Changing a minibinder against a SiaC family protein

The target was a SiaC family regulatory phosphoprotein domain-containing protein from a Flavobacteriales bacterium.

Target sequence: MESLVIPHTDDTPYVNLDIEKGFFVLENCSFPEDAAGFYTPILEALKSYLAMAPKSFTCEIKLKYFNTSSAKQLLQLFEIIRQISGHCTTTVTWFYDKGDKDMQQAAERYSRLSGVVIVTKEN

Starting minibinder, 65 residues: SESDAEELFSFVEMIIEEFAKENPDGKKGRRIERKILNAVLDFLEEGPESLEDFEERVQNLLSRQ

Structure prediction before any mutation:
Amino acid sequence: MESLVIPHTDDTPYVNLDIEKGFFVLENCSFPEDAAGFYTPILEALKSYLAMAPKSFTCEIKLKYFNTSSAKQLLQLFEIIRQISGHCTTTVTWFYDKGDKDMQQAAERYSRLSGVVIVTKEN
Amino acid sequence: SESDAEELFSFVEMIIEEFAKENPDGKKGRRIERKILNAVLDFLEEGPESLEDFEERVQNLLSRQ
């Protein structure tokens, strides 16, 4: 498989899955018109990465905003990350802006729902 | 469950779209969407009592705007 890089737009986040480093990031805003269409190649790339029996995985969530259809896709994304964490050392950090209690709460809820340990870090 | 999650997300997507039509500013829409989203995630975590109870909670959030 190859690394996946998607440049951000006004409506969609920057995406980087660097398979050599074992690094994944979502950054900027996510409110695509077709969330399933946008996220499907990302979910497939993470499943392919899992199938490679990786040695480590570092995930950073740097979303400033995400809509409800993206939230549904993130749940599937964290389920794949949970499976990755069963094979290798995995670190997941969710960055939030000072005072954004809703984003911090969302990160905590995703952690409990998926069983992935998510460390929240203030920007 | 995945079936329950799909129903919840479909329900809230319709409500958020309707709210956005009535509030073209976008700022109120984003704020209420964040609150509704956290309610969805909380409901999924604690287990469903009923979709009707969830729908009522969402309507109460909207009425405070």
């Amino acid at each position: 498989m190859e690394s996946l890089v998607i440049p951000h737009t006004d409506d969609t986040p920057y995406v980087n899955l660097d398979i050599e480093k074992g690094f994944f990031v979502l950054e900027n805003c996510s409110f695509p018109e077709d969330a399933a269409g946008f996220y499907t190649p990302i979910l497939e790339a993470l499943k392919s990465y899992l199938a490679m029996a990786p040695k480590s995985f570092t995930c950073e969530i740097k979303l400033k905003y995400f809509n409800t259809s993206s939230a549904k896709q993130l749940l599937q994304l964290f389920e794949i990350i949970r499976q990755i964490s069963g094979h290798c050392t995995t670190t997941v950090t969710w960055f939030y802006d000072k005072g954004d209690k809703d984003m911090q709460q969302a990160a905590e809820r995703y952690s409990r729902l998926s069983g992935v340990v998510i460390v929240t870090k203030e920007n | 469950s995945e079936s329950d999650a799909e129903e919840l997300f479909s329900f809230v997507e319709m409500i958020i779209e309707e709210f956005a039509k009535e509030n073209p500013d976008g700022k109120k829409g984003r704020r209420i969407e964040r609150k509704i989203l956290n309610a969805v995630l909380d409901f999924l975590e604690e287990g469903p009592e009923s979709l009707e109870d969830f729908e009522e909670r969402v309507q109460n959030l909207l009425s405070r705007q």

The site comprised helical stretches of the target around Thr68–Leu75 and Asp102–Leu113, with loop residues including Tyr65, Phe66 and Asp100. The binder met it through helices 1 and 2. Each mutant changed the binder and was compared with the incumbent, the best design so far. All structures and binding outcomes here were computed, and none was measured in an assay.

1. Next to the starting design, the L41I, D42E mutant was predicted to bind worse. In helix 2, Leu41 had nestled against the target's Ala106, Arg109, Tyr110 and Leu113, while Asp42 formed a salt bridge with Arg109. The mutant could not be placed reliably, and neither change could be blamed separately.

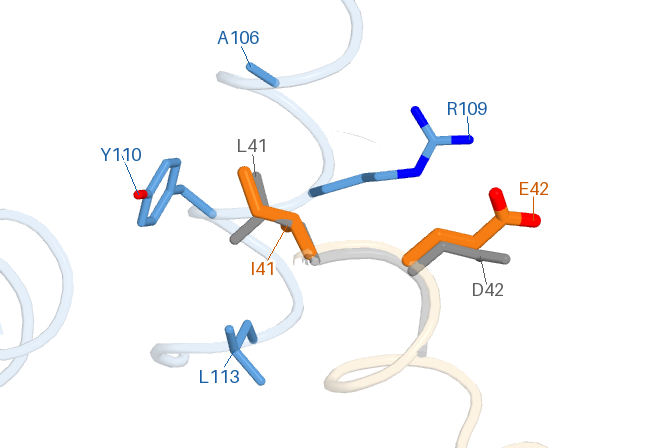
L41I and D42E near the target's Ala106, Arg109, Tyr110 and Leu113, with old side chains gray, new ones orange and target residues blue. Each close-up shows one of several predicted models, with close polar atoms joined by dashes; the text goes by what most predictions agree on, which may be fewer bonds.

2. The L41V change compromised predicted affinity. No dependable binding arrangement emerged. Valine is shorter than leucine and, like isoleucine, branches next to the backbone, so it may have fitted poorly between the target's Ala106, Tyr110 and Leu113.

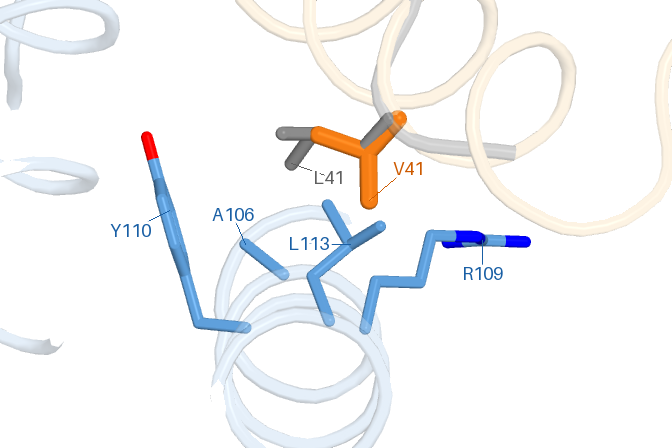
L41V with the target's Ala106, Arg109, Tyr110 and Leu113.

3. Built from the incumbent, R34Y was computed to be the weaker binder. Arg34, in helix 2, had hydrogen-bonded to the backbone of the target's Lys64, touched Tyr65 and Asp102, and paired with Asp100. The mutant's position was uncertain, but tyrosine lacks the positive charge that presumably suited this acidic patch.

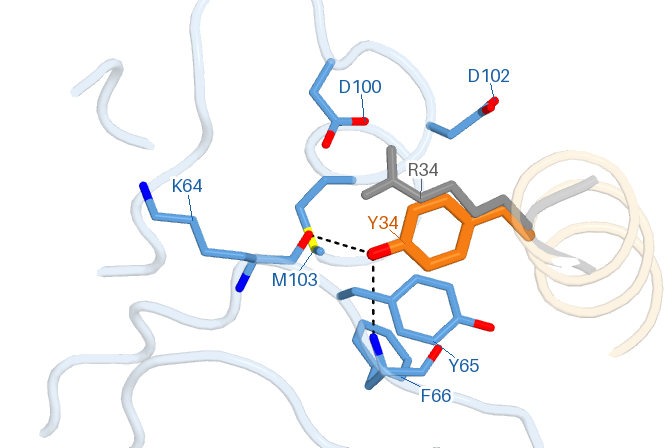
R34Y with the target's Lys64, Tyr65, Phe66, Asp100, Asp102 and Met103.

4. Versus the incumbent, L44E bound worse in the model. Leu44, in helix 2, had rested against the target's Leu113, and the mutant found no convincing fit. A charged carboxylate was probably a poor partner for that hydrophobic side chain.

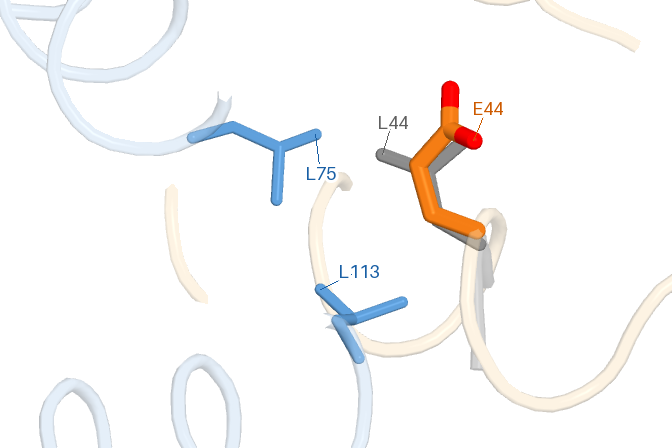
L44E with the target's Leu75 and Leu113.

5. Predicted binding by E33R trailed that of the incumbent. Glu33, in helix 2, had touched the target's Asn67 and hydrogen-bonded to Tyr65 and Thr68, including the Thr68 backbone. Arginine's side chain donates hydrogen bonds rather than accepting them, which may explain why the mutant could not be positioned with confidence.

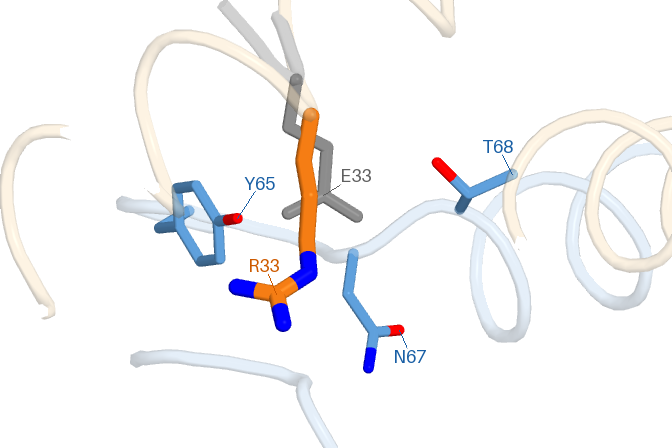
E33R laid onto the earlier design's pose, with the target's Tyr65, Asn67 and Thr68.

6. Next to the incumbent, F11Y was predicted to bind better, and it became the new incumbent. The change added a hydroxyl to an aromatic ring in helix 1. Neither residue touched the target consistently, so the contacts did not explain the gain.

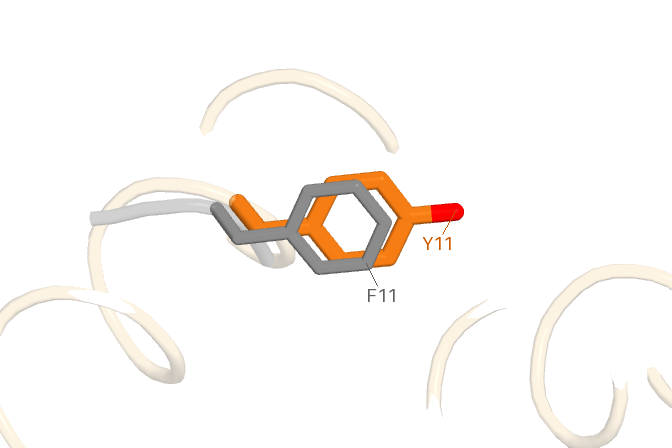
F11Y, with no target residue close enough to be drawn.

7. The E33Q change lowered computed affinity. Gln33 kept the hydrogen bond to the target's Tyr65 and the contact with Asn67, but lost the hydrogen bonds to Thr68. Because glutamine is nearly the same shape as glutamate, this suggested that the carboxylate itself mattered.

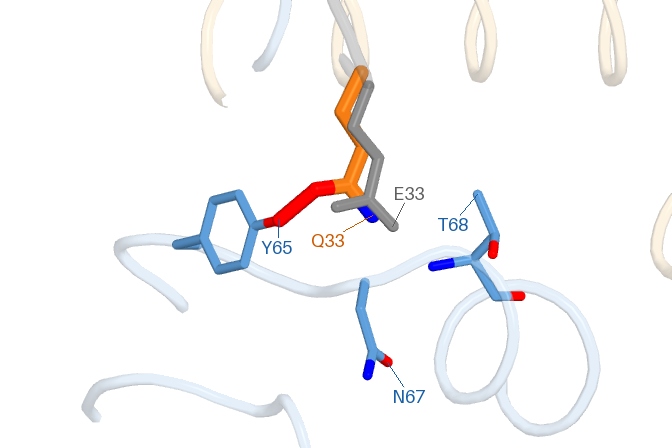
E33Q with the target's Tyr65, Asn67 and Thr68.

8. The E33K mutant was modelled as by far the weaker binder. It had no reliable placement on the target. Lysine's charged amine cannot accept hydrogen bonds from the target's Tyr65 and Thr68, so this result again pointed to a need for an acidic acceptor.

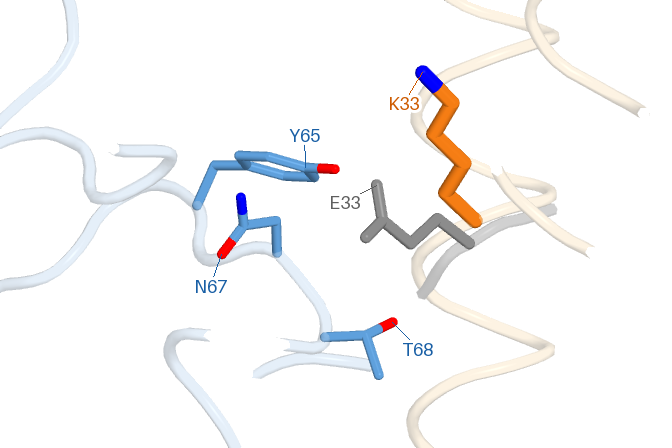
E33K with the target's Tyr65, Asn67 and Thr68.

9. Versus the incumbent, E45F was predicted to bind about equally well, and it was not kept. Phe45, in helix 2, still lay against the target's Arg112 and Leu113 but gave up glutamate's salt bridges with Arg109 and Arg112. The binder's Asp42 picked up a bridge to Arg112, perhaps compensating. Its Asn38 gained contact with Arg109, while both Asn38 and Leu41 lost interactions with Ala106.

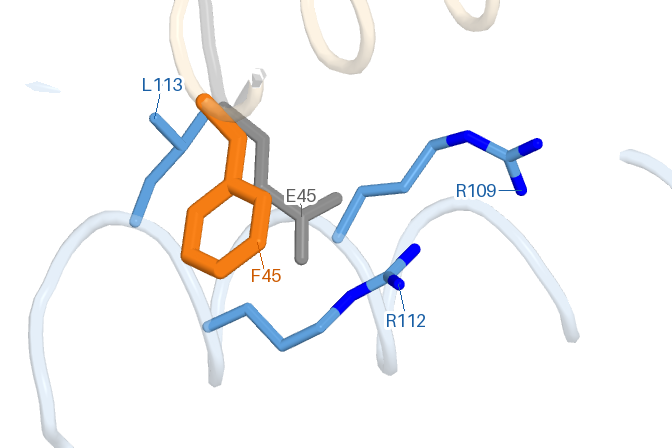
E45F with the target's Arg109, Arg112 and Leu113.

10. Computed binding by D42E surpassed that of the incumbent, and the change was carried forward alongside F11Y. Glu42 preserved the salt bridge with the target's Arg109, and the binder's Glu46 now paired with that arginine too. The extra methylene may have let Arg109 settle within reach of both acids. In hindsight, L41I was the likelier liability in the first mutant.

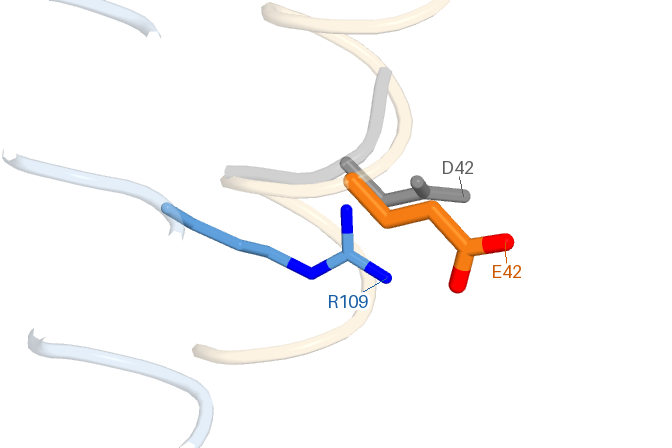
D42E with the target's Arg109.

11. Next to the incumbent, the K35R, L41M mutant was expected to bind much worse. In helix 2, Lys35 had formed a salt bridge with the target's Asp102, whereas Arg35 made no lasting contact, although the binder's Arg34 gained a bridge to Asp102. Met41 still reached the target's Arg109, Tyr110 and Leu113 but missed Ala106. Either change could have contributed.

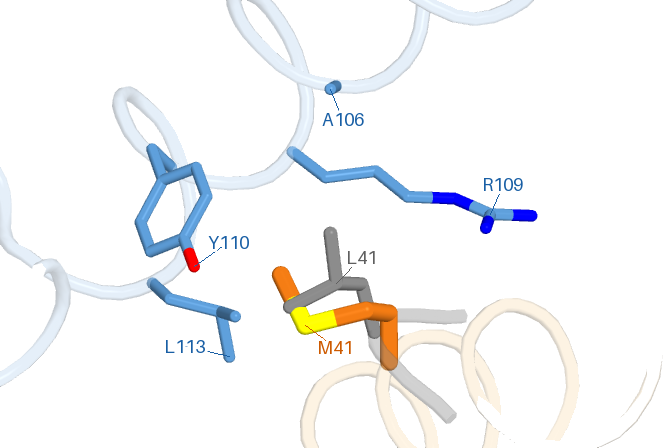
L41M with the target's Ala106, Arg109, Tyr110 and Leu113.

12. Together, E6W and E42T severely compromised predicted affinity. Glu6, in helix 1, had paired with the target's Lys72, and Glu42 with Arg109. The resulting complex was too uncertain to read. Removing both negative charges plausibly mattered, but their shares could not be separated.

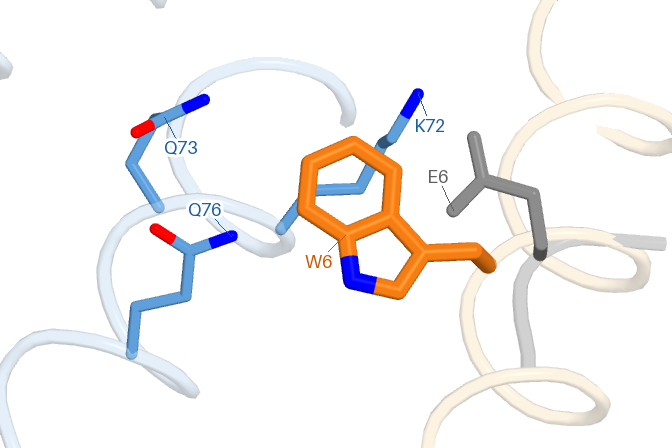
E6W with the target's Lys72, Gln73 and Gln76.

13. Built from the incumbent, F9G was computed to be a much weaker binder. The ring of Phe9, in helix 1, had covered the target's Thr68, Ala71, Lys72 and Leu75. No trustworthy arrangement remained, probably because glycine removed that nonpolar surface; it also tends to destabilize helices.

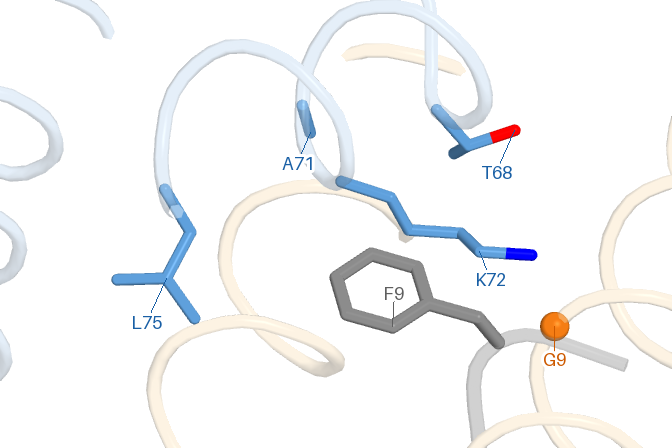
F9G with the target's Thr68, Ala71, Lys72 and Leu75.

14. Versus the incumbent, F9M bound far worse in the model. Met9 retained contact with the target's Ala71, Lys72 and Leu75, but not Thr68. Lys72 traded its salt bridge with the binder's Glu6 for interactions with Ser10 and Glu13. A flexible hydrophobic chain apparently could not replace the broad, rigid ring.

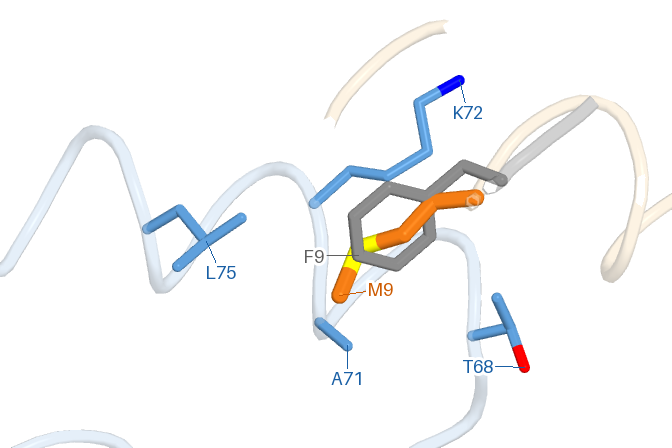
F9M with the target's Thr68, Ala71, Lys72 and Leu75.

15. Predicted binding by L41M alone fell short of the incumbent's. Met41 again missed the target's Ala106, and among other shifts the binder's Lys35 lost its bridge to Asp102. With isoleucine and valine also faring poorly, leucine's particular shape seemed to matter. The milder loss than in mutant 11 suggested that K35R had added a cost there.

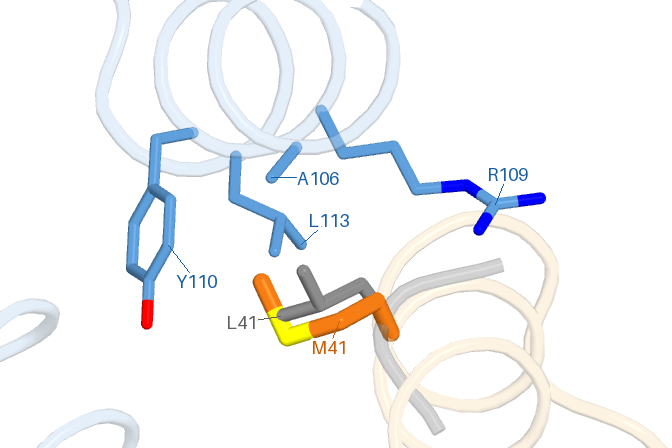
L41M on its own, with the target's Ala106, Arg109, Tyr110 and Leu113.

16. Next to the incumbent, L37A was predicted to bind much worse. Leu37, in helix 2, had pressed against the target's Phe66 and Ala71, whereas Ala37 only grazed these and Thr68. The binder's Phe9 also lost contact with Leu75. The small methyl group probably left a gap in the middle of the interface.

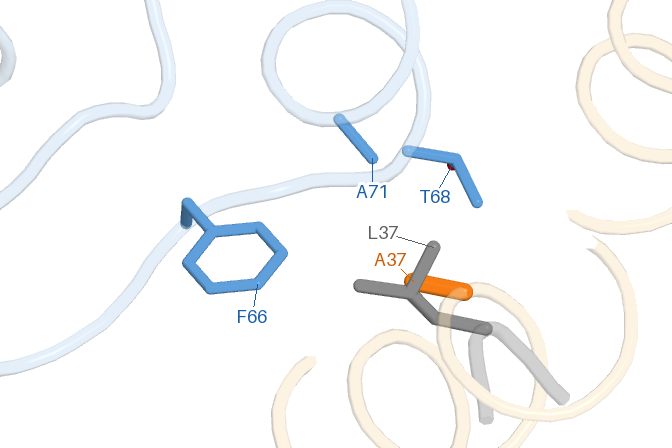
L37A with the target's Phe66, Thr68 and Ala71.

17. The R30L change reduced modelled affinity. Leu30, in helix 2, leaned on the target's Tyr65 just as arginine had, while the distant contact between the binder's Leu41 and the target's Leu113 disappeared. A polar tip may suit position 30 better, but the local contacts offered no explanation.

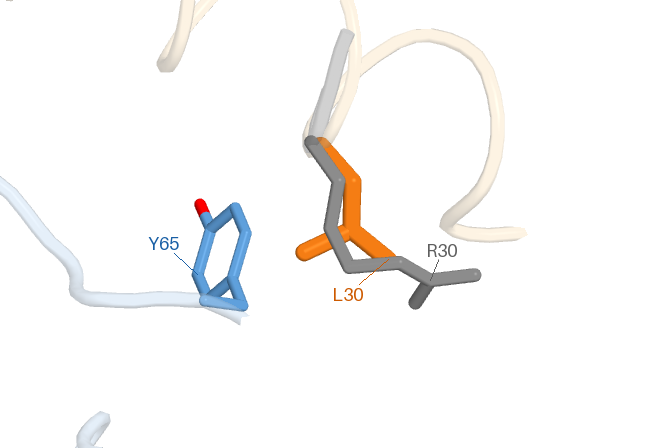
R30L with the target's Tyr65.

18. Built from the incumbent, the R30Q, L37I mutant was predicted to be by far the stronger binder, and both changes were kept. Gln30 stayed against the target's Tyr65. Ile37 retained Phe66 and Ala71 and added Asn67 and Thr68. The binder's Ile16 and Glu33 also gained close contact with Thr68 as Glu13 lost it, and Asn38 settled against the target's Ala106. A snugger fit around Thr68 was a plausible cause, although neither change was tested alone.

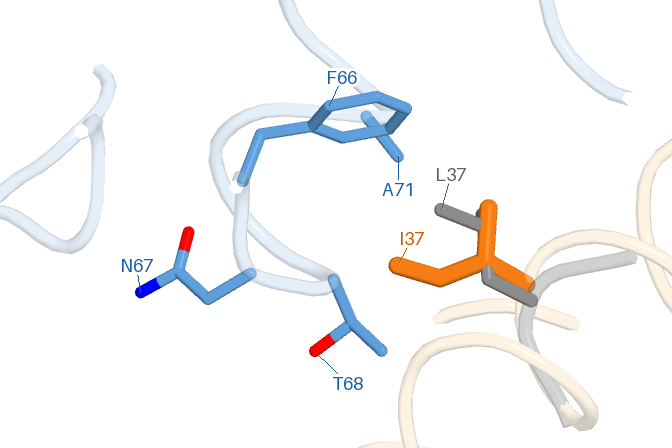
L37I with the target's Phe66, Asn67, Thr68 and Ala71.

That mutant was the best overall. It carried F11Y, R30Q, L37I and D42E, had a confidently modelled interface, and was predicted to bind far better than the starting design.

Final sequence: SESDAEELFSYVEMIIEEFAKENPDGKKGQRIERKIINAVLEFLEEGPESLEDFEERVQNLLSRQ

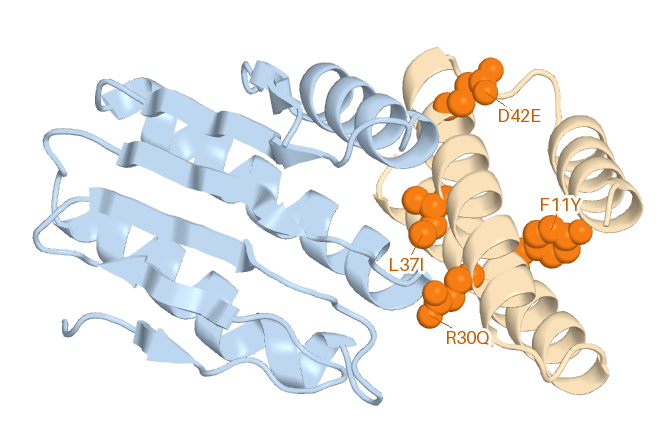
The whole final complex, with the target pale blue, the binder pale orange and side chains that differ from the start as orange spheres.

Against this target, the predictions favored a closely fitted hydrophobic core: Phe9 over the target's Ala71, Lys72 and Leu75, a bulky aliphatic residue at position 37 beside Phe66, Leu41 between Ala106 and Tyr110, and Leu44 against Leu113. Ile37 paired with Gln30 did best, and Tyr11 helped without steadily touching the target.

Around that core, they favored complementary polar groups: Glu33 to accept hydrogen bonds from the target's Tyr65 and Thr68, Arg34 facing Asp100, and glutamate rather than aspartate at position 42 facing Arg109. Glu6 and Lys35 also met opposite charges, though neither was changed alone, while position 45 tolerated phenylalanine. The predictions argued against shrinking or loosening the core, replacing Leu41 even conservatively, putting an acid at position 44 or leucine at position 30, and giving up the charges of Glu33 or Arg34.